The target was the small subunit of an archaeal acetolactate synthase.

Target sequence: MKTIIFSVLCENVAGVMMRVSRCFTRRQINMDSITVGIEPSGLARMIILFQADDKMASFMRKVLLRLEPIVEVQMLEPENSIAREICLFRTRKLKEEEMSETIRLIQSAGGKVLEVREGTLIGEIGGSHEEVEHLLSSLGPDLLKEVARSGQVYLSRKGSDQDSGGI

Starting nanobody, numbered sequentially along the chain: EVQLVESGGGLVQAGGSLRLSCAASGSTISDAFMGWYRQAPGKQRVVVASITSSGSTYYSNSVKGRFTISRDNAKNTVYLQMNSLKPEDTAVYYCWLRQRGRLGYWGQGTQVTVSS

Modelled complex:
């Protein structure tokens, strides 16, 4: 079992995500992460993370390709891909010294302060999973009131020409 | 009161190595999150490496494979082994420690200068 990364290009029509989800559900495969965005072409790109062996991954790719809205399914390799994540977070009320230190930590990790209001800070970090985890760990659970993470978006370094992903 | 004493900085030729130490007093580090940060002149302070109380580590991309963070709870000390140093590693290096339920403490910093 290993983490499988699918990059799915499809028509942006009602019901596509339901049909994709059903393919996984019928085989009792949990999707660990799903991100969806619309490309300039108007097509949707879904990044789906799940646990499977190579045989199940190959099978699931074929299953998805049978859905008529699906244009392309790539299986991405972590080593040959770029992965990014966006995280928004809210602190508890902070004293002035706490606020100054928190701002420094956020900036030191490559994050941004989005808002400061009545001692509460909302921040952002966009980066690798490890960069996000570092900042959240450095701030600590005692300081954080709310965290909203997008999940990881993947892009192959080699593009979609079929020789980069082994699909 | 918690105090952090950094040592091991200095002048070194490119390709050389240095080992930074950060000794803590006034509290044990066994349950602390610890890290090394650096600040080049005119730049903001940025993270270099961190280590959790359980020993999980993080490294910035600029130092992965060259730097190693470690902790010695018995000596109450965290280390940064810096190998294959480059001129762009020139900075003041700060040790940082955060204990549960508190904001952290910074060391005073130690200068590392890498000449070409």
């Amino acid at each position: 079992m290993k983490t499988i990364i699918f990059s799915v290009l499809c028509e942006n029509v009602a019901g596509v995500m339901m049909r994709v989800s059903r393919c996984f559900t019928r085989r009792q495969i949990n999707m660990d992460s799903i991100t969806v965005g619309i490309e300039p072409s108007g097509l949707a790109r879904m990044i789906i993370l799940f646990q499977a062996d190579d045989k199940m991954a190959s099978f699931m790719r074929k299953v998805l390709l049978r859905l008529e809205p699906i244009v392309e399914v790539q299986m991405l390799e972590p080593e040959n891909s770029i992965a990014r994540e966006i995280c928004l977070f809210r602190t508890r009320k902070l004293k002035e010294e706490e606020m100054s230190e928190t701002i420094r930590l956020i900036q030191s990790a490559g994050g941004k302060v989005l808002e400061v209001r009545e001692g509460t800070l909302i921040g952002e970090i966009g980066g690798s999973h490890e960069e996000v985890e570092h900042l959240l760990s450095s701030l600590g659970p005692d300081l954080l009131k709310e965290v909203a993470r997008s999940g990881q978006v993947y892009l192959s370094r080699k593009g979609s020409d079929q020789d980069s992903g082994g699909i | 009161e918690v105090q952090l004493v950094e040592s091991g900085g200095g002048l070194v030729q490119a390709g050389g190595s240095l080992r930074l130490s950060c000794a803590a007093s006034g509290s044990t580090i066994s349950d602390a999150f610890m890290g090394w940060y650096r600040q080049a002149p005119g730049k903001q302070r940025v993270v270099v490496a961190s280590i959790t109380s359980s020993g999980s580590t993080y490294y910035s991309n600029s130092v992965k494979g060259r730097f190693t963070i470690s902790r010695d709870n018995a000596k109450n000390t965290v280390y940064l082994q810096m190998n294959s140093l480059k001129p762009e590693d020139t900075a003041v290096y700060y040790c940082w420690l955060r204990q549960r339920g508190r904001l952290g403490y910074w060391g005073q910093g130690t200068q590392v200068t890498v000449s070409s």

All structures and outcomes here were computed rather than measured, with each effect judged by comparing predicted interfaces.

## Mutant 1: R98T and G101Y

Both changes fell in the binder's CDR3. R98 had hydrogen-bonded to the backbone of target S137 and S138, while the backbone of G101 had bonded to target D142.

The mutant ranked far lower than the starting sequence, which remained the parent, and it could not be placed reliably on the target. Threonine may have been too short to reach across, or tyrosine too bulky for the loop.

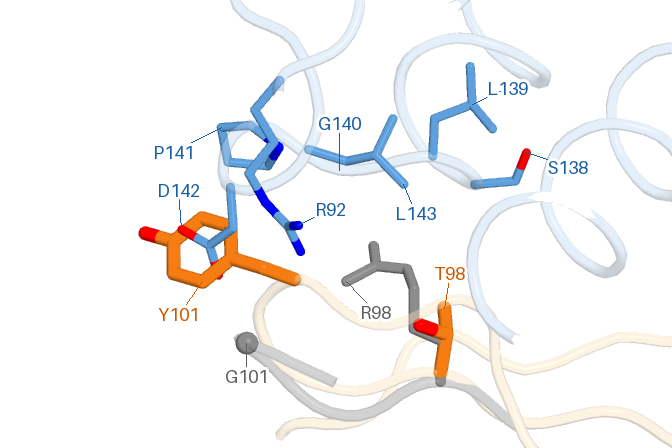
R98T and G101Y overlaid on the parent's pose near target S138 and D142, with old side chains gray, new ones orange and target residues blue. Here and below, any dashes link polar atoms that lie close in one sampled model; the text goes by what most predictions agree on, which may be fewer bonds.

## Mutant 2: D31N and G104A

Binder D31, in CDR1, had no consistent contact with the target, and G104, in CDR3, only grazed target E101.

This pair ranked far lower and was dropped. No dependable binding arrangement emerged, which such sparse contacts did not explain. One possibility was that CDR3 needed the backbone freedom of glycine at 104.

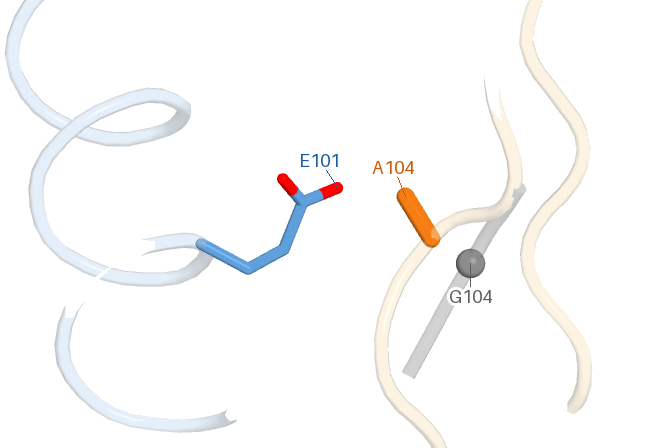
G104A overlaid on the parent's pose beside target E101.

## Mutant 3: Y58R and G101I

The ring of binder Y58, in CDR2, had lain against target E130, E131 and H134. G101 had supplied its backbone hydrogen bond to target D142.

The result ranked far below the parent sequence, and its placement was uncertain. Arginine could in principle pair with the glutamates, but it may have been a poor substitute for a flat ring. Branched isoleucine could also have crowded CDR3.

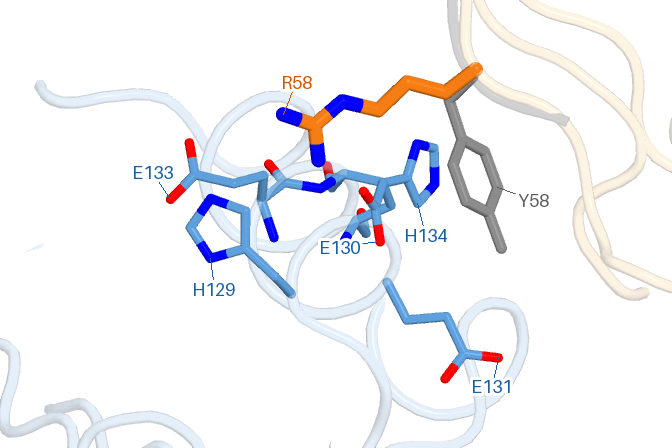
Y58R overlaid on the parent's pose near target E130, E131 and H134.

## Mutant 4: W96I and G104Y

Binder W96, in CDR3, had hydrogen-bonded to target E101 and rested against target L105 and S138. G104 had been at the fringe of the same glutamate.

Ranking far lower, the mutant left the parent sequence in place. It had no trustworthy pose. Isoleucine gave up the indole's hydrogen bond, but a large ring replacing glycine was at least as plausible a cause.

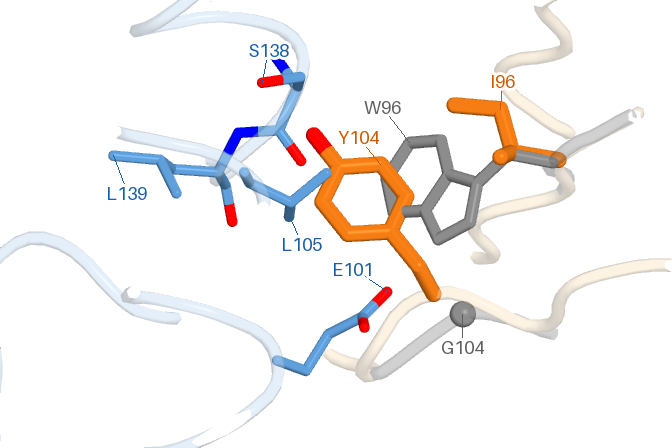
W96I and G104Y overlaid on the parent's pose near target E101, L105 and S138.

## Mutant 5: F33L and W96N

These changes replaced two aromatic binder residues. F33, in CDR1, had covered target H134, S137 and S138, and W96 had touched target E101, L105 and S138.

The mutant ranked far lower and was set aside, with no clear docking position. Leucine may have covered the helix less well than phenylalanine, while asparagine offered little nonpolar surface to target L105.

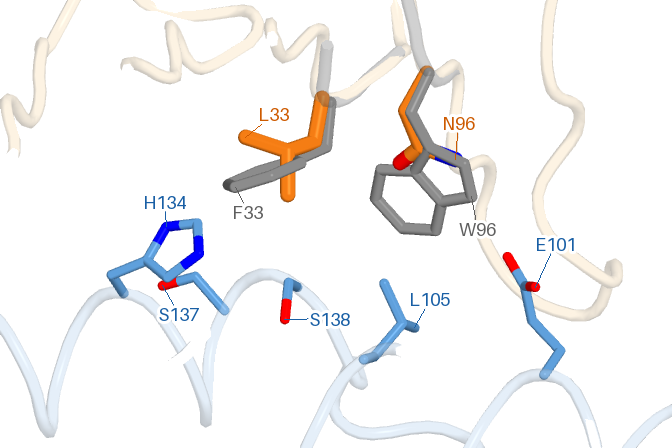
F33L and W96N overlaid on the parent's pose near target L105, H134 and S138.

## Mutant 6: S56N and R100S

Binder S56, in CDR2, had made no lasting contact, and R100, in CDR3, had only brushed target D142.

This mutant ranked higher and became the parent sequence. N56 still had no regular partner and S100 still only brushed the aspartate, but binder R98 gained a salt bridge to target D142. Removing a neighbouring arginine may have freed R98 to make that pair, although a contribution from N56 could not be excluded.

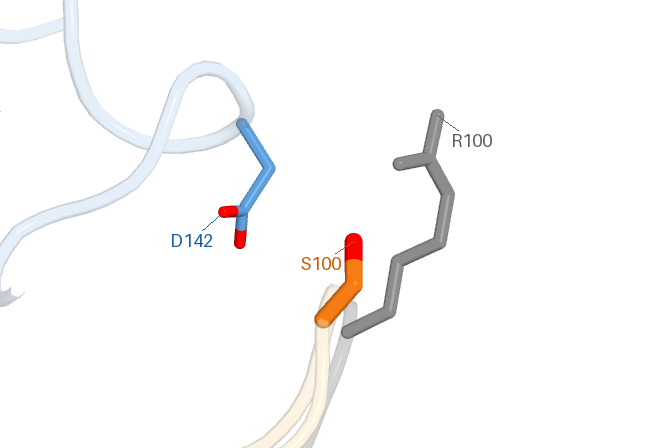
R100S beside target D142.

## Mutant 7: W96H and G101A

Binder W96 had bonded to target E101 and leaned on target L105 and S138. G101 had reached target D142 through its backbone.

The pair ranked above the parent sequence, so both changes were carried forward. H96 kept the hydrogen bond and the L105 contact but no longer touched S138. A101 kept the backbone bond and also nestled against D142.

Nearby, binder S100 gained a hydrogen bond to target D142, while R98 lost its salt bridge and settled against target L139. A smaller ring and an added methyl group may have let CDR3 fit more closely, and the salt bridge appeared dispensable.

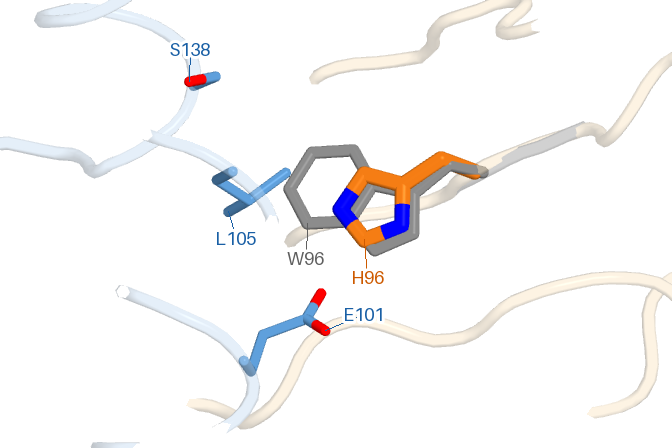
W96H near target E101, L105 and S138.

## Mutant 8: Y58S and S100H

Binder Y58 had spanned target E130, E131 and H134, and S100 had hydrogen-bonded to target D142.

The new sequence ranked far lower and was not kept. Its position on the target was unresolved. Serine could not offer the broad face of tyrosine, and histidine may have been too large for the spot beside the aspartate.

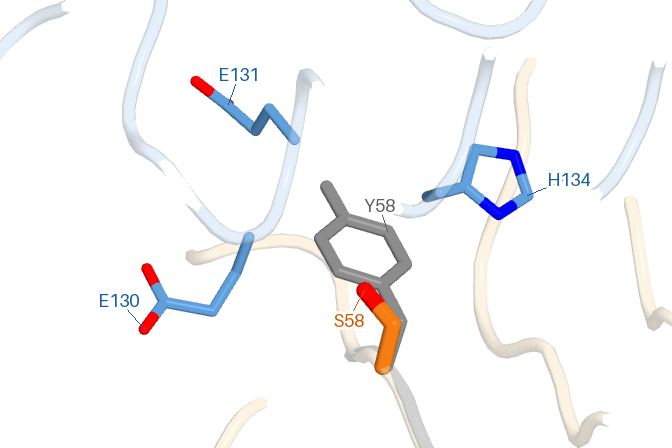
Y58S overlaid on the parent's pose near target E130, E131 and H134.

## Mutant 9: Y58R and L103V

Arginine again replaced the binder tyrosine lying on target E130, E131 and H134. The other change shortened CDR3 residue L103, which had rested on target E97 and E98.

The parent sequence stayed, as this mutant ranked far lower and lacked a reliable pose. Y58R had now fared poorly with different partners, suggesting that charge could not replace the ring. Valine may also have fallen short of the target glutamates.

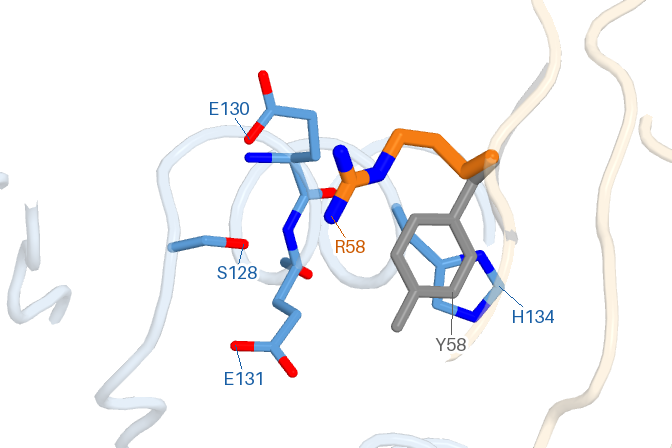
Y58R overlaid on the parent's pose near target S128, E130, E131 and H134.

## Mutant 10: R98L and G104P

By now binder R98 lay along target L105 and L139 and hydrogen-bonded to the backbone of target S138 and L139. G104 still made only glancing contact with target E101.

These changes ranked far lower and were discarded, with no convincing complex predicted. Leucine lacked arginine's reach and charge, while proline restricted the backbone and removed its amide hydrogen. Either could have unsettled CDR3.

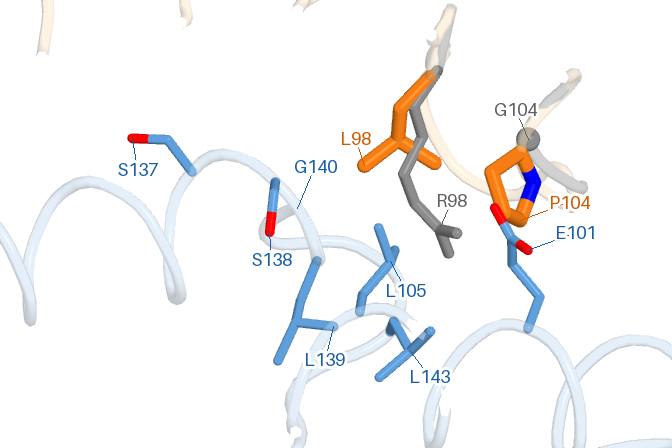
R98L and G104P overlaid on the parent's pose near target E101, L105, S138 and L139.

## Mutant 11: S50T and Y58E

Both of these binder CDR2 residues had met target H134, S50 through a hydrogen bond and Y58 through its ring, which also touched target E130 and E131.

The mutant fell far lower in the ranking and was dropped. Its binding mode was uncertain. A glutamate facing target glutamates was probably repelled, and threonine, though it kept a hydroxyl, may have crowded the histidine.

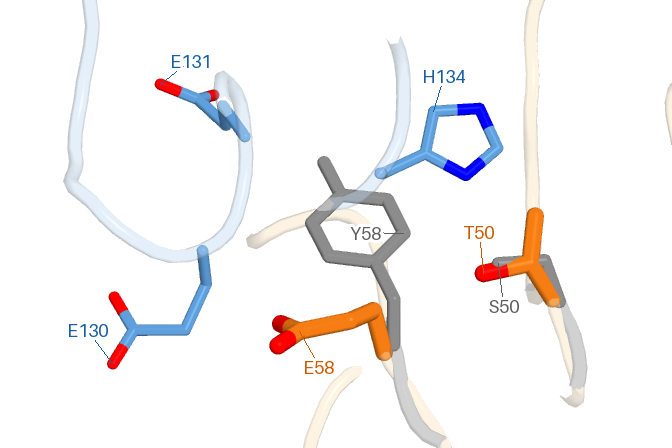
S50T and Y58E overlaid on the parent's pose near target E130, E131 and H134.

## Mutant 12: F33Y and S50E

Binder F33 had sat over target H134, S137 and S138, and S50 had bonded to the same histidine.

Compared with the parent sequence, which was retained, this ranked far lower. It could not be docked with confidence. The surroundings of target H134 may have had no room for an extra hydroxyl or for a longer, charged side chain.

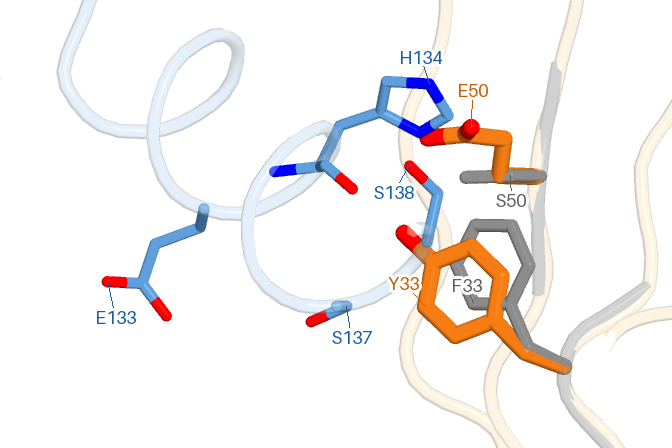
F33Y and S50E overlaid on the parent's pose near target E133, H134, S137 and S138.

## Mutant 13: F33Y and L103I

Both changes were chemically conservative. Binder F33 had contacted target H134, S137 and S138, and L103 had contacted target E97 and E98.

The mutant ranked far lower, had no settled pose and was abandoned. Since neither change removed much nonpolar surface, exact shape probably mattered at one or both positions.

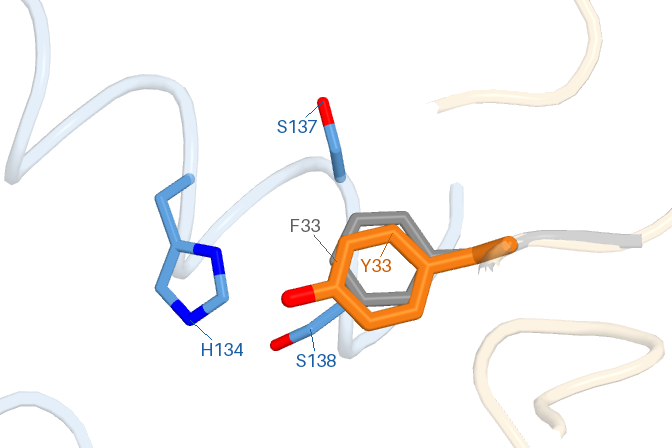
F33Y overlaid on the parent's pose near target H134, S137 and S138.

## Mutant 14: H96L and R98K

Binder H96 had hydrogen-bonded to target E101 and touched target L105. R98 had lain against target L105 and L139 and bonded to the backbone of target S138 and L139.

This combination ranked higher and took over as the parent sequence. L96 only skimmed target L105, K98 stayed against it, and the hydrogen bonds from both positions were gone.

Those losses did not explain the gain, but the loop may have seated differently. Binder A101 now lay against target D142 and L143, L103 also reached target E101, and the G104 backbone bonded to that glutamate.

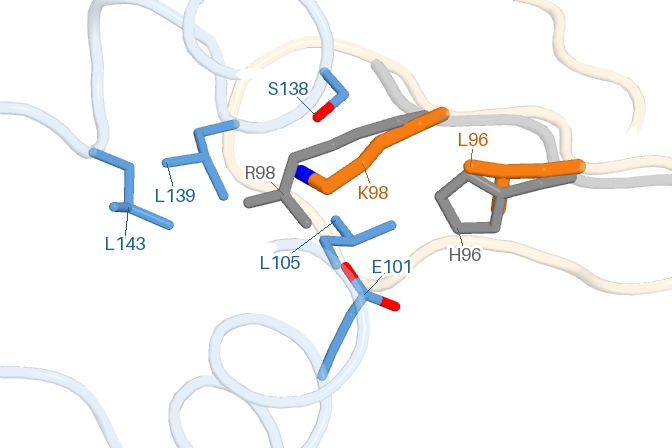
H96L and R98K near target E101, L105, S138 and L139.

## Mutant 15: S100R and L103P

Binder S100 had been in light contact with target L139, G140 and D142, while L103 had stretched across target E97, E98 and E101.

The mutant ranked far lower and was not adopted. No reliable placement was found. Arginine at 100 had been compatible with the starting pose, so suspicion fell more on proline, which could have bent the loop and shortened its reach.

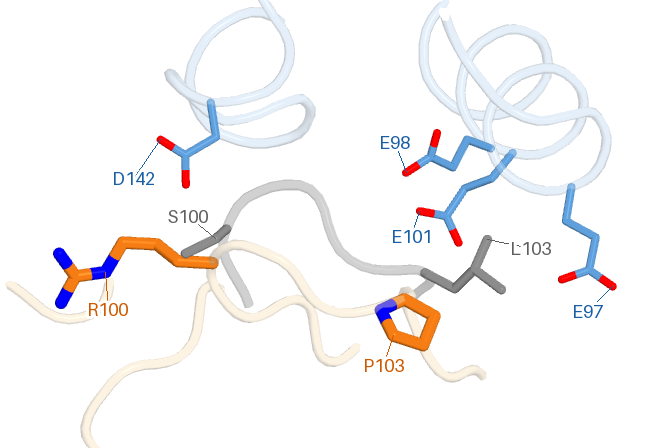
S100R and L103P overlaid on the parent's pose near target E97, E98, E101 and D142.

## Mutant 16: A101G and L103P

Binder A101 had fitted against target D142 and L143, and L103 against target E97, E98 and E101.

Far lower in rank, this mutant left the parent sequence unchanged, and its pose was doubtful. Glycine at 101 had been workable earlier, so the recurring proline was the likelier cause, though losing the methyl group may have contributed.

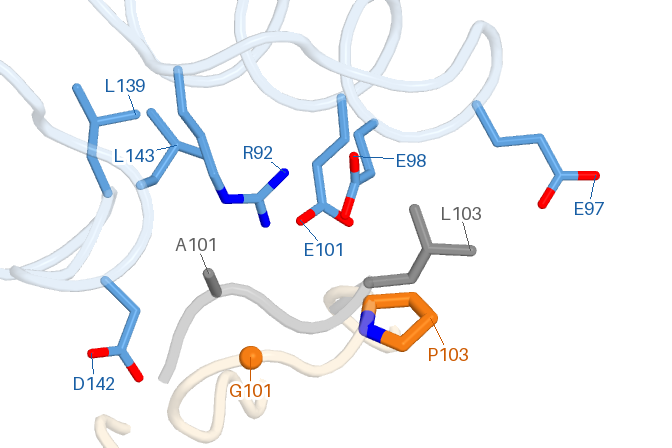
A101G and L103P overlaid on the parent's pose near target E97, E101, D142 and L143.

## Mutant 17: L103N and G104K

These adjacent binder residues had shared target E101. L103 had lain across it and target E97 and E98, and G104 had hydrogen-bonded to it through the backbone.

The pair ranked far lower and was discarded, again without a credible pose. Lysine's charge suited this acidic helix, but any side chain at 104 may have disturbed the close backbone approach. Asparagine also gave up leucine's nonpolar surface.

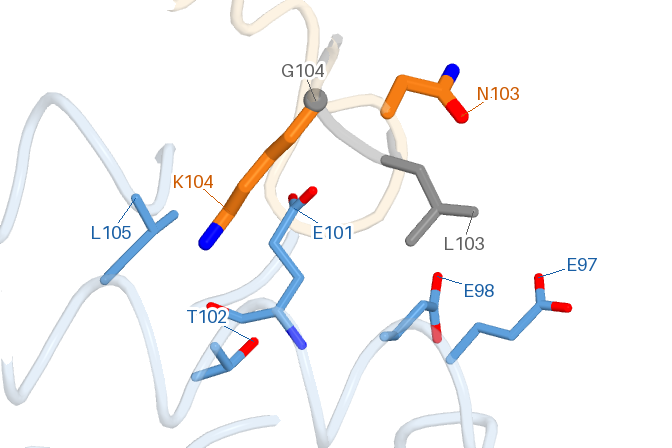
L103N and G104K overlaid on the parent's pose near target E97, E98, E101 and L105.

## Mutant 18: S100R and L103D

Binder S100 had lightly touched target L139, G140 and D142, and L103 had covered target E97, E98 and E101.

The mutant ranked far below the parent sequence and was not kept. It was predicted in a different pose, with binder R100 close to the like-charged target R19 and D103 just reaching target R66. Repulsion between the new aspartate and the glutamates probably disfavored the original site.

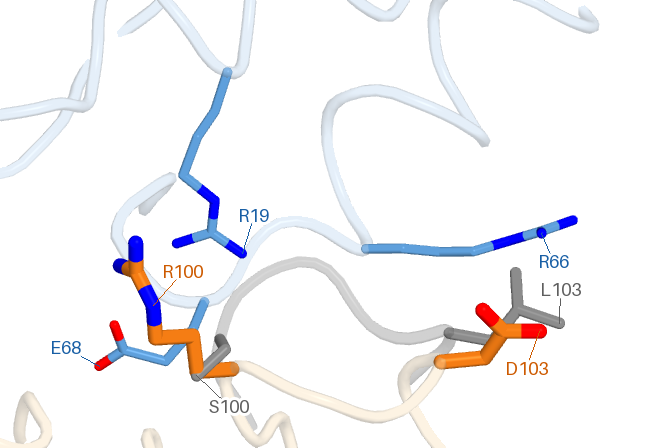
S100R and L103D, with the parent overlaid on the new pose, near target R19, R66 and E68.

## What the target wants from a binder

The best design was mutant 14, which carried S56N, W96L, R98K, R100S and G101A relative to the start. It ranked far higher than the starting sequence, and its predicted interface was moderately confident.

Final sequence: EVQLVESGGGLVQAGGSLRLSCAASGSTISDAFMGWYRQAPGKQRVVVASITSSGNTYYSNSVKGRFTISRDNAKNTVYLQMNSLKPEDTAVYYCLLKQSARLGYWGQGTQVTVSS

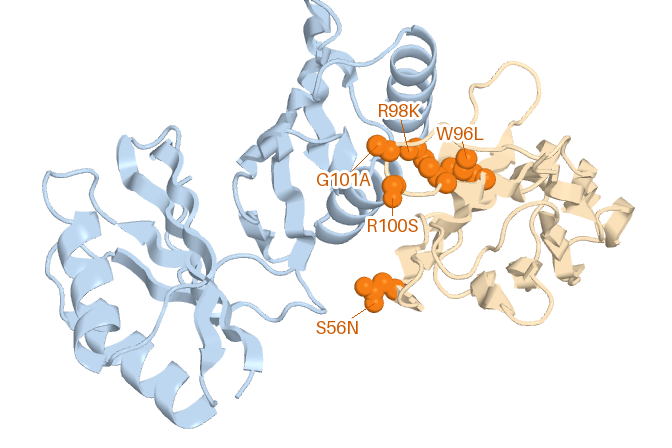
The final complex, with the target pale blue, the binder pale orange and side chains that differ from the start shown as orange spheres.

Because changes always came in pairs, the preferences at single positions were inferences. Around target H134, the predictions favored phenylalanine at binder 33, a small hydrogen-bonding serine at 50 and tyrosine at 58. Along the acidic helix bearing target E97, E98 and E101, they favored leucine at binder 103 and glycine at 104. Every mutant that altered one of these positions ranked far lower.

The binder's framework also carried the interface, though it was never varied. Y37 touched target S108, and the backbones of R45 and V47 hydrogen-bonded to it. V47 also met target H134, and W106 rested on target R104, which lay close to the like-charged binder R45.

The rest of CDR3 allowed more freedom. The predictions favored leucine at 96 together with a long, basic lysine at 98 beside target L105, and small residues, serine at 100 and alanine at 101, near target D142. They disfavored bulk at binder 101, proline at 103, any side chain tried at 104, and acidic residues at 58 or 103 facing the target's glutamates.